A leucine on a helix of the target, a YraN family protein from Hyphomicrobiales, sits amid a cluster of aromatic side chains from the starting nanobody. Structures and outcomes alike are computed here, with each effect resting on a predicted rating of the interface and none on measurement.

Target: MRGNPKAHRRATRRRAEEDGRRAETFAALYLRLKGYRIIATRYRTRVGEIDLVARRGPTLVFVEVKRRSGAGPAALAGALEAVNARRIAQAAEGFRSARPEFASFDCRFDVIVLAPARLPYHLEDAFRAP

Starting nanobody: EVQLVESGGGLVRAGGSLRLSCAASLRGVSFSSLYLGWFRQDPGKEREFVAAISDPGDFISYPDSVKGRFTISKDNARNAVYLQMNNLKPEDTAVYYCAVFKLSPGGYSYDEYWGQGTQVTVSS

This is the structural model for those sequences.
């Protein structure tokens, strides 16, 4: 049983951060159930952070996890517009340059959108490196 | 408490078929809001994803290595999940594990439950 500390007004920011980490953990599970292997979580560089790095076959996938209150077309469009593609692509290049074992892999940038009580929406190849 | 027991493993010749079953014992726990899956593992290797199905069944997934040969299904009335394995190959030899991922209400967290495994051996 995984219990959480009691909620507190000061803990509202910490709860939002914990919910974000839980969302990334759930997105990772969803990818595992689609046959991906998770390579890294919350990979940080000077220029940005990648929520998840995964692989499936010869493809290395950099994944941004977004939370939204709904999953309709407007919410999905808003999630894509909130993606900082330049910063993610720069962090991904840092990841690749440090790991020669992925030099020959195809790279793909995905977005996973999570909404409460709904299955994840996984947008493969959501953007290209600018 | 969730307990999972796999059955149906055994020795089979290449090209043959097996049907694995996973009986779930769920006391006071709804079978809804679950992902159910099968994984397999050779000694000394990491567990490999084999199949997954969601409740209510609108998500089903297989890796390319088994797609077209394996079929996952579930029977909510019996709290059971199945794996039909056809056209078996020696590389399918492994211990097969049933898994249940129970999602937290209204959130993004989950609990994992695993069975003890059942051996599948495919001879040439």
């Amino acid at each position: 049983m995984r219990g959480n500390p009691k909620a507190h007004r000061r803990a509202t920011r910490r709860r939002a951060e914990e919910d974000g980490r839980r969302a990334e953990t759930f997105a990772a599970l969803y990818l595992r159930l689609k046959g991906y292997r998770i390579i890294a979580t919350r990979y940080r560089t000077r220029v940005g952070e990648i929520d998840l790095v995964a692989r499936r076959g010869p493809t290395l996938v950099f994944v941004e996890v977004k939370r939204r209150s709904g999953a309709g077309p407007a919410a999905l469009a808003g999630a894509l517009e909130a993606v900082n593609a330049r910063r993610i692509a720069q962090a991904a290049e840092g990841f690749r340059s440090a790991r020669p074992e992925f030099a020959s892999f195809d790279c793909r940038f995905d977005v996973i959108v999570l909404a409460p009580a709904r299955l994840p929406y996984h947008l493969e190849d959501a953007f290209r490196a600018p | 408490e969730v307990q999972l027991v796999e059955s149906g493993g055994g020795l089979v010749r290449a090209g043959g078929s097996l049907r694995l079953s996973c009986a779930a014992s769920l006391r006071g726990v709804s079978f809804s809001s679950l992902y159910l899956g099968w994984f397999r593992q050779d000694p000394g290797k990491e567990r490999e994803f084999v199949a997954a199905i969601s409740d209510p069944g609108d998500f089903i997934s297989y890796p390319d290595s088994v797609k077209g040969r394996f079929t996952i299904s579930k029977d909510n009335a019996r709290n059971a999940v199945y794996l039909q394995m056809n056209n078996l190959k020696p590389e399918d030899t492994a211990v097969y594990y049933c898994a249940v991922f129970k999602l937290s209400p209204g959130g993004y967290s989950y609990d994992e439950y695993w069975g003890q495994g059942t051996q599948v051996t495919v001879s040439s």

Numbering is sequential along each chain, and every swap is in the binder. The leucine is target L33, surrounded by binder Y35, F49, A52, F59 and F101, with S61 hydrogen-bonded to its backbone. The binder's CDR3 loop lies along target R22, T25, F26 and L29, while binder E46 and E112 form salt bridges with target R37 and R32.

The first variant, F101I, scores far below the starting design. The CDR3 phenylalanine packs against target L29 and L33, and with isoleucine no reliable pose emerges. A smaller, branched side chain probably cannot cover these leucines as the ring does.

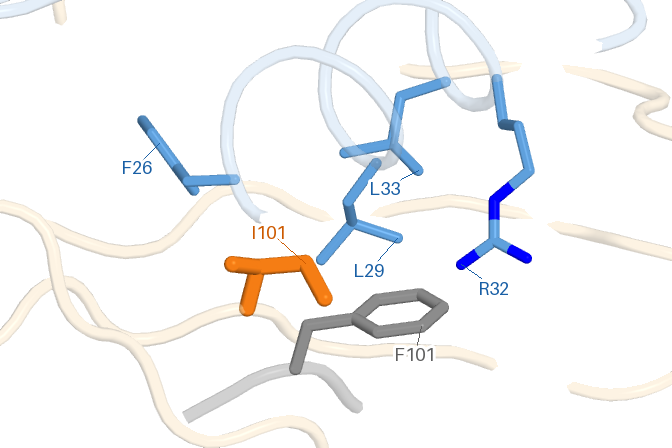
F101I near target F26, L29, R32 and L33, with the old side chain gray, the new one orange and target residues blue. Each close-up shows one of several predicted models, with close polar atoms joined by dashes; the text counts only contacts that most of the models share.

With G57L, predicted affinity increases. The CDR2 glycine has no lasting contact, whereas leucine reaches target F26 and L119, plausibly burying more nonpolar surface. Binder Y35 also gains target L29, E46 pairs with R55 and F101 meets R32, although Y110 loses T25. This becomes the best design so far.

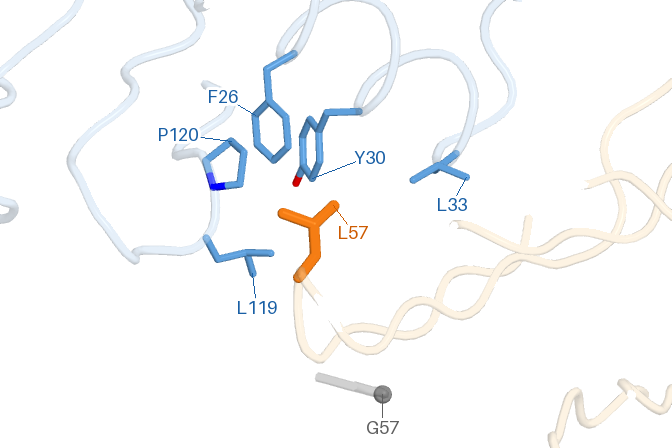
G57L near target F26, Y30 and L119, with the old binder laid onto the new pose.

V29L/L103I/S109D/D111E is predicted to bind far more weakly than the G57L design. Binder positions 29 and 111 stay clear of the target, and 109 only grazes T25. In CDR3, isoleucine at 103 keeps target L29 but gives up F26, a possible cost that this variant does not isolate.

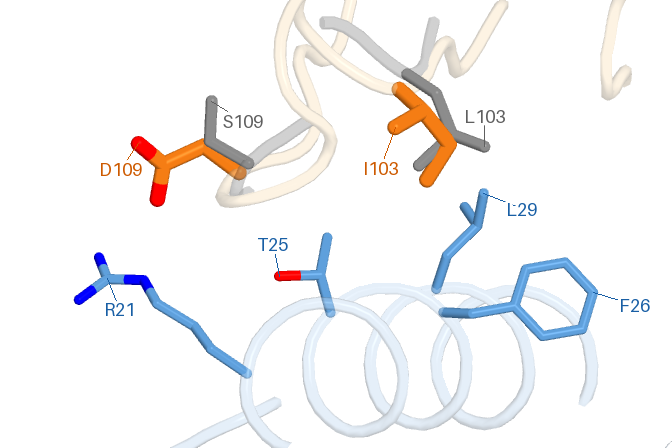
L103I and S109D near target T25, F26 and L29.

G107E/Y110M scores far below the best design so far. Beforehand, binder G107 skims target R22 and T25, and Y110 rests on A28 and L29; afterwards the complex cannot be placed with confidence. Losing either the ring or glycine's flexibility could be responsible.

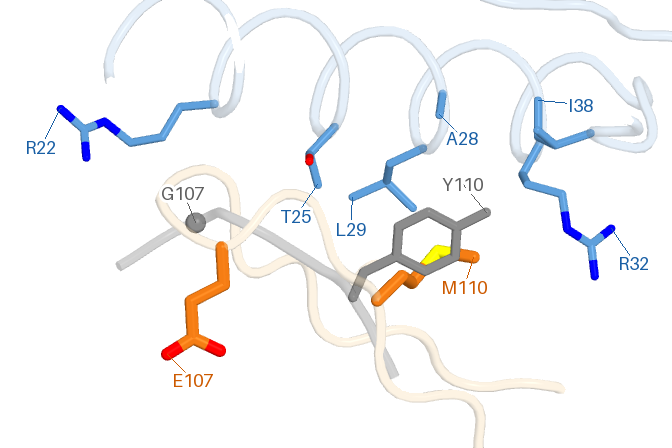
Y110M and G107E near target R22, T25, A28 and L29, with the variant laid onto the earlier pose.

Predicted affinity decreases sharply with L36Y/G107K. Neither new side chain settles on the target, where the old residues made only glancing contact. The pose shifts: binder Y108 gains target R67 and L114 and Y110 regains T25, but Y35 leaves L29 and E46 loses its salt bridges to R37 and R55. The new contacts apparently do not compensate.

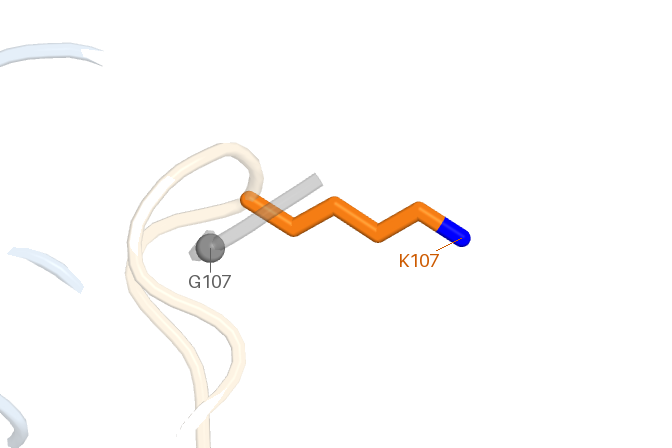
G107K, with the old binder laid onto the new pose and no target residue close enough to draw.

Y108E scores about level with the best design so far and is not kept. The CDR3 tyrosine lies against target E18, R21 and R22 and hydrogen-bonds to R22. Glutamate keeps the backbone hydrogen bond to T25 and forms salt bridges with the arginines, but sits near the like charge of E18. These gains and losses may cancel.

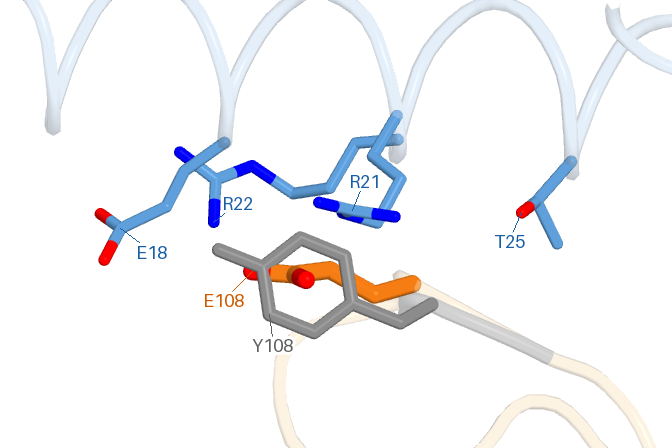
Y108E near target E18, R21, R22 and T25.

L36P/G106S/S109W/Y110F is predicted to bind much more weakly, and yields no dependable pose. Of the residues replaced, only Y110 packs firmly, on target A28 and L29; the others brush L33, R22 and T25. The loss cannot be assigned to any single swap.

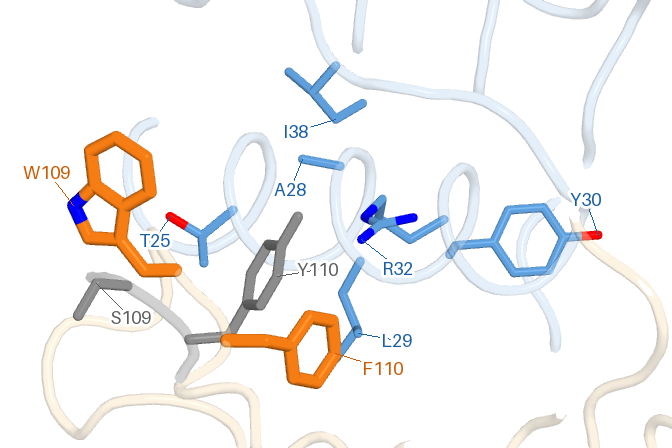
Y110F and S109W near target T25, A28 and L29, with the variant laid onto the earlier pose.

F101W/Y108D scores below the best design so far. Tryptophan retains the phenylalanine's contacts with target L29, R32 and L33, but binder S61 loses its hydrogen bond to L33. Aspartate keeps only the backbone bond to T25, perhaps being too short to reach the arginines as glutamate does. Either swap could carry the cost.

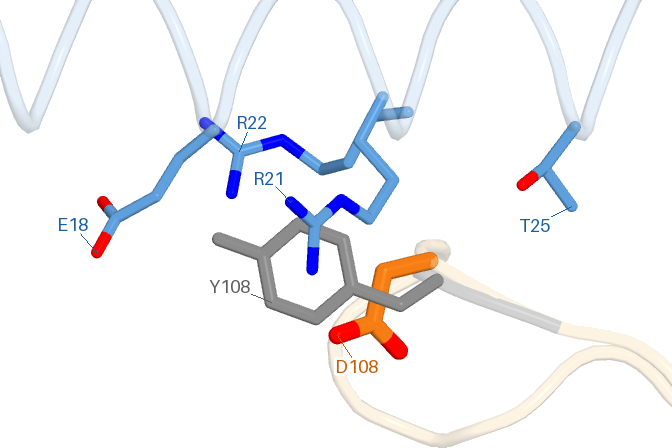
Y108D near target E18, R21, R22 and T25.

Y108F leaves predicted affinity essentially unchanged and is set aside. The ring still covers target E18, R21 and R22. The hydrogen bond to R22 goes with the hydroxyl, while the backbone of binder G106 gains one to the same arginine, so the hydroxyl appears dispensable.

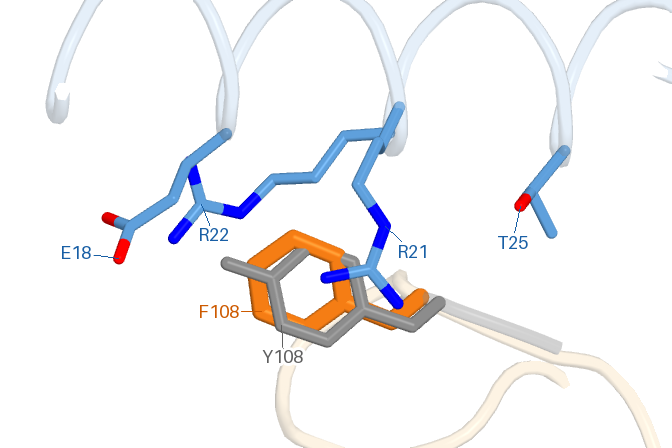
Y108F near target E18, R21, R22 and T25.

F59L/G106S is predicted to bind more tightly and becomes the best design so far. In CDR2, F59 spans target Y30, L33 and L119; leucine keeps only L33, while neighbouring binder L57 gains Y30 and P120. The smaller residue may give L57 room to settle. In CDR3, the backbone of S106 hydrogen-bonds to target R22 as Y108 loses its bond there. The contributions of the swaps are not separated.

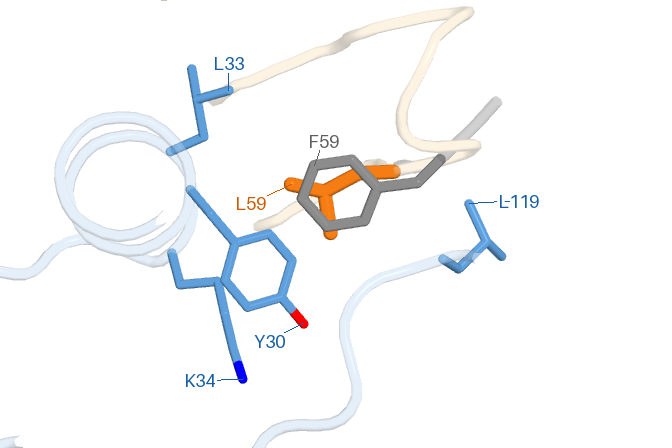
F59L near target Y30, L33, K34 and L119.

Predicted affinity holds steady with D58N, which is not adopted. The CDR2 aspartate leans on target L119, and asparagine hardly reaches it. Neither that contact nor the charge seems to count for much.

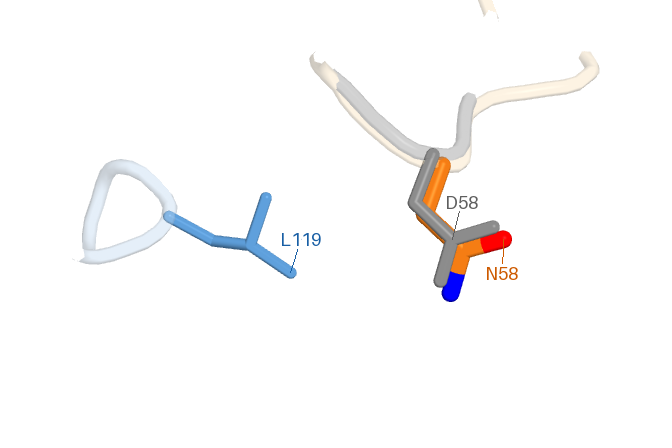
D58N beside target L119.

With P56L/D58G/S109D/Y110F, predicted affinity decreases. Glycine at 58 loosens the contact with target L119, while positions 56 and 109 remain marginal. Phenylalanine at 110 keeps target L29 and trades A28 for T25 and F26; binder L103 loses L29 and L59 gains K34. The rearranged CDR3 packing may be less favorable, though no swap is isolated.

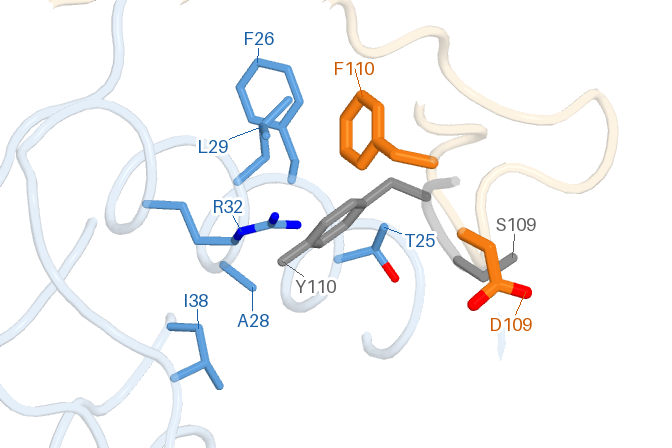
Y110F and S109D near target T25, F26, A28 and L29.

D58P/F101P/S106N/Y108E scores far below the best design so far. The replaced residues contact target L119, the L29 and L33 patch, and the area around R22, and the variant has no trustworthy pose. Losing the F101 ring is a likely contributor, given F101I, and the prolines may also distort their loops.

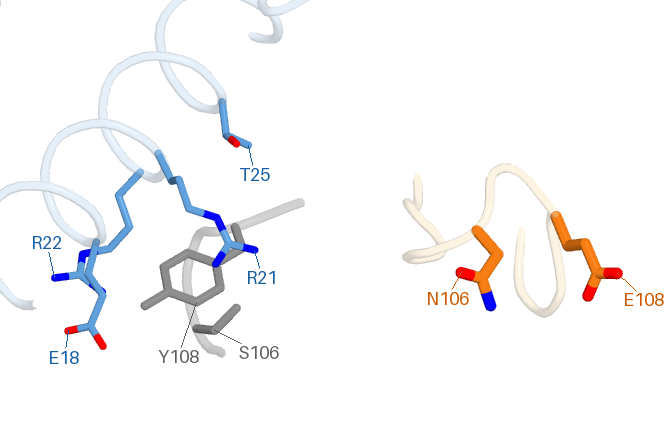
Y108E and S106N near target E18, R21, R22 and T25, with the variant laid onto the earlier pose.

P56R/L59F/K102P/S109E brings a large decrease in predicted affinity, with no credible pose to inspect. Only L59, on target L33, makes a firm contact beforehand, and phenylalanine occupies that position in earlier well-defined complexes. Proline at 102 might disturb the adjacent binder F101, but the contacts do not settle the cause.

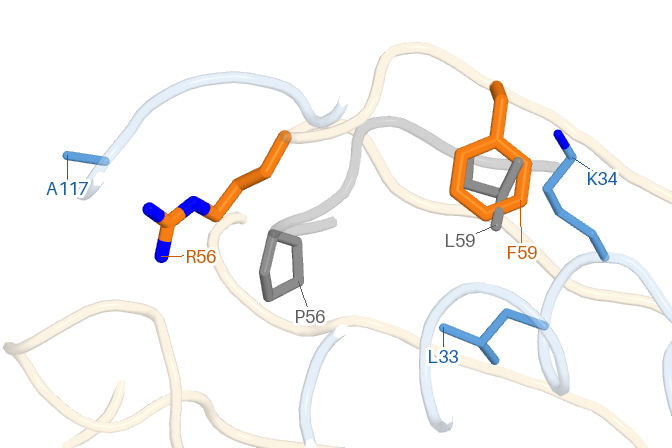
L59F and P56R near target L33, K34 and A117.

P56L/S61N scores about the same as the best design so far and is left behind. Leucine, like proline, only skirts target L119, and binder L59 picks up Y30. Asparagine preserves serine's hydrogen bond to the backbone of target L33, suggesting that either small polar residue can serve.

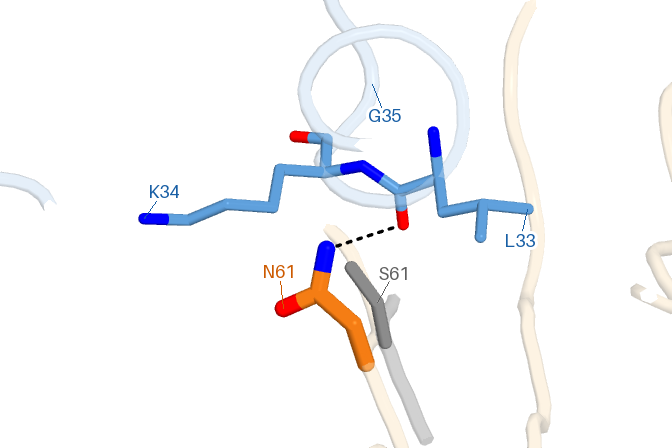
S61N near target L33, K34 and G35.

L36P/P56L/S109D/D111E scores above the best design so far and is carried forward. Binder P36 and E111 have no stable target contact, and L56 and D109 just graze target L119 and T25. Binder L59 gains target K34, while S106 loses its bond to R22. These contacts do not explain the gain. Each swap also appears in a lower-scoring variant, a reminder that a combination's outcome says little about its individual members.

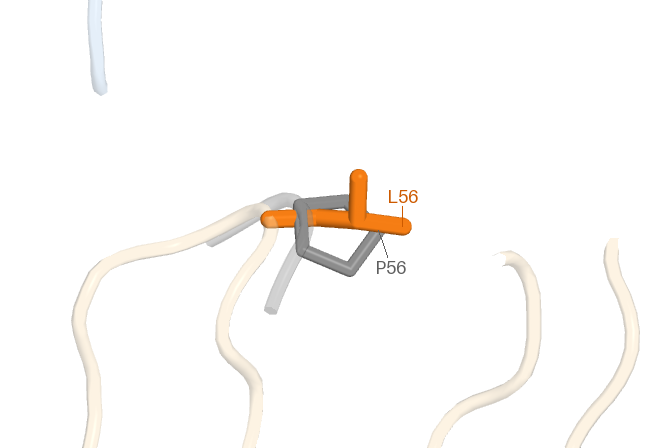
P56L, with no target residue close enough to draw.

The best design overall is therefore L36P/P56L/G57L/F59L/G106S/S109D/D111E, which scores far above the start and has a confidently predicted interface.

Its sequence: EVQLVESGGGLVRAGGSLRLSCAASLRGVSFSSLYPGWFRQDPGKEREFVAAISDLLDLISYPDSVKGRFTISKDNARNAVYLQMNNLKPEDTAVYYCAVFKLSPSGYDYEEYWGQGTQVTVSS

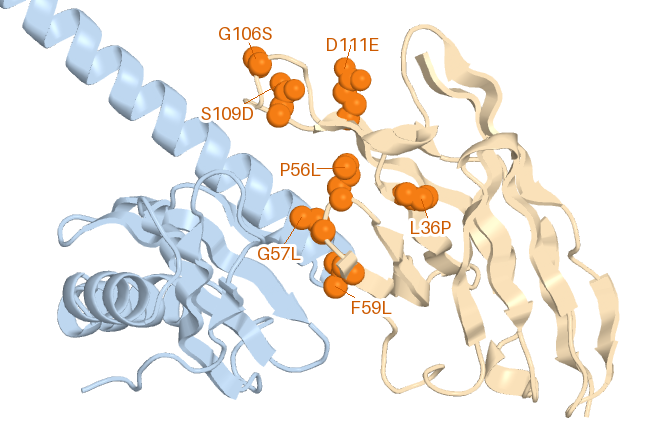
The whole final complex, with the target pale blue, the binder pale orange and side chains that differ from the start as orange spheres.

The predictions favor a binder that encloses target L29 and L33 in hydrophobic side chains, using Y35, F49, A52, L59 and especially F101. Leucine at binder 57, against target F26, Y30 and P120, is the one improvement traced to a single swap. Binder 61 suits a small polar residue that can hydrogen-bond to the L33 backbone, and 108 accepts tyrosine, phenylalanine or glutamate beside target R21 and R22. Binder E46 and E112 supply acidic partners for target R37, R55 and R32, although neither is varied.

The clearest thing to avoid is replacing the ring at binder 101 with a smaller, branched side chain. The predictions also lean toward keeping G107, Y110 and L103: every variant that alters them scores lower, though always with other swaps present.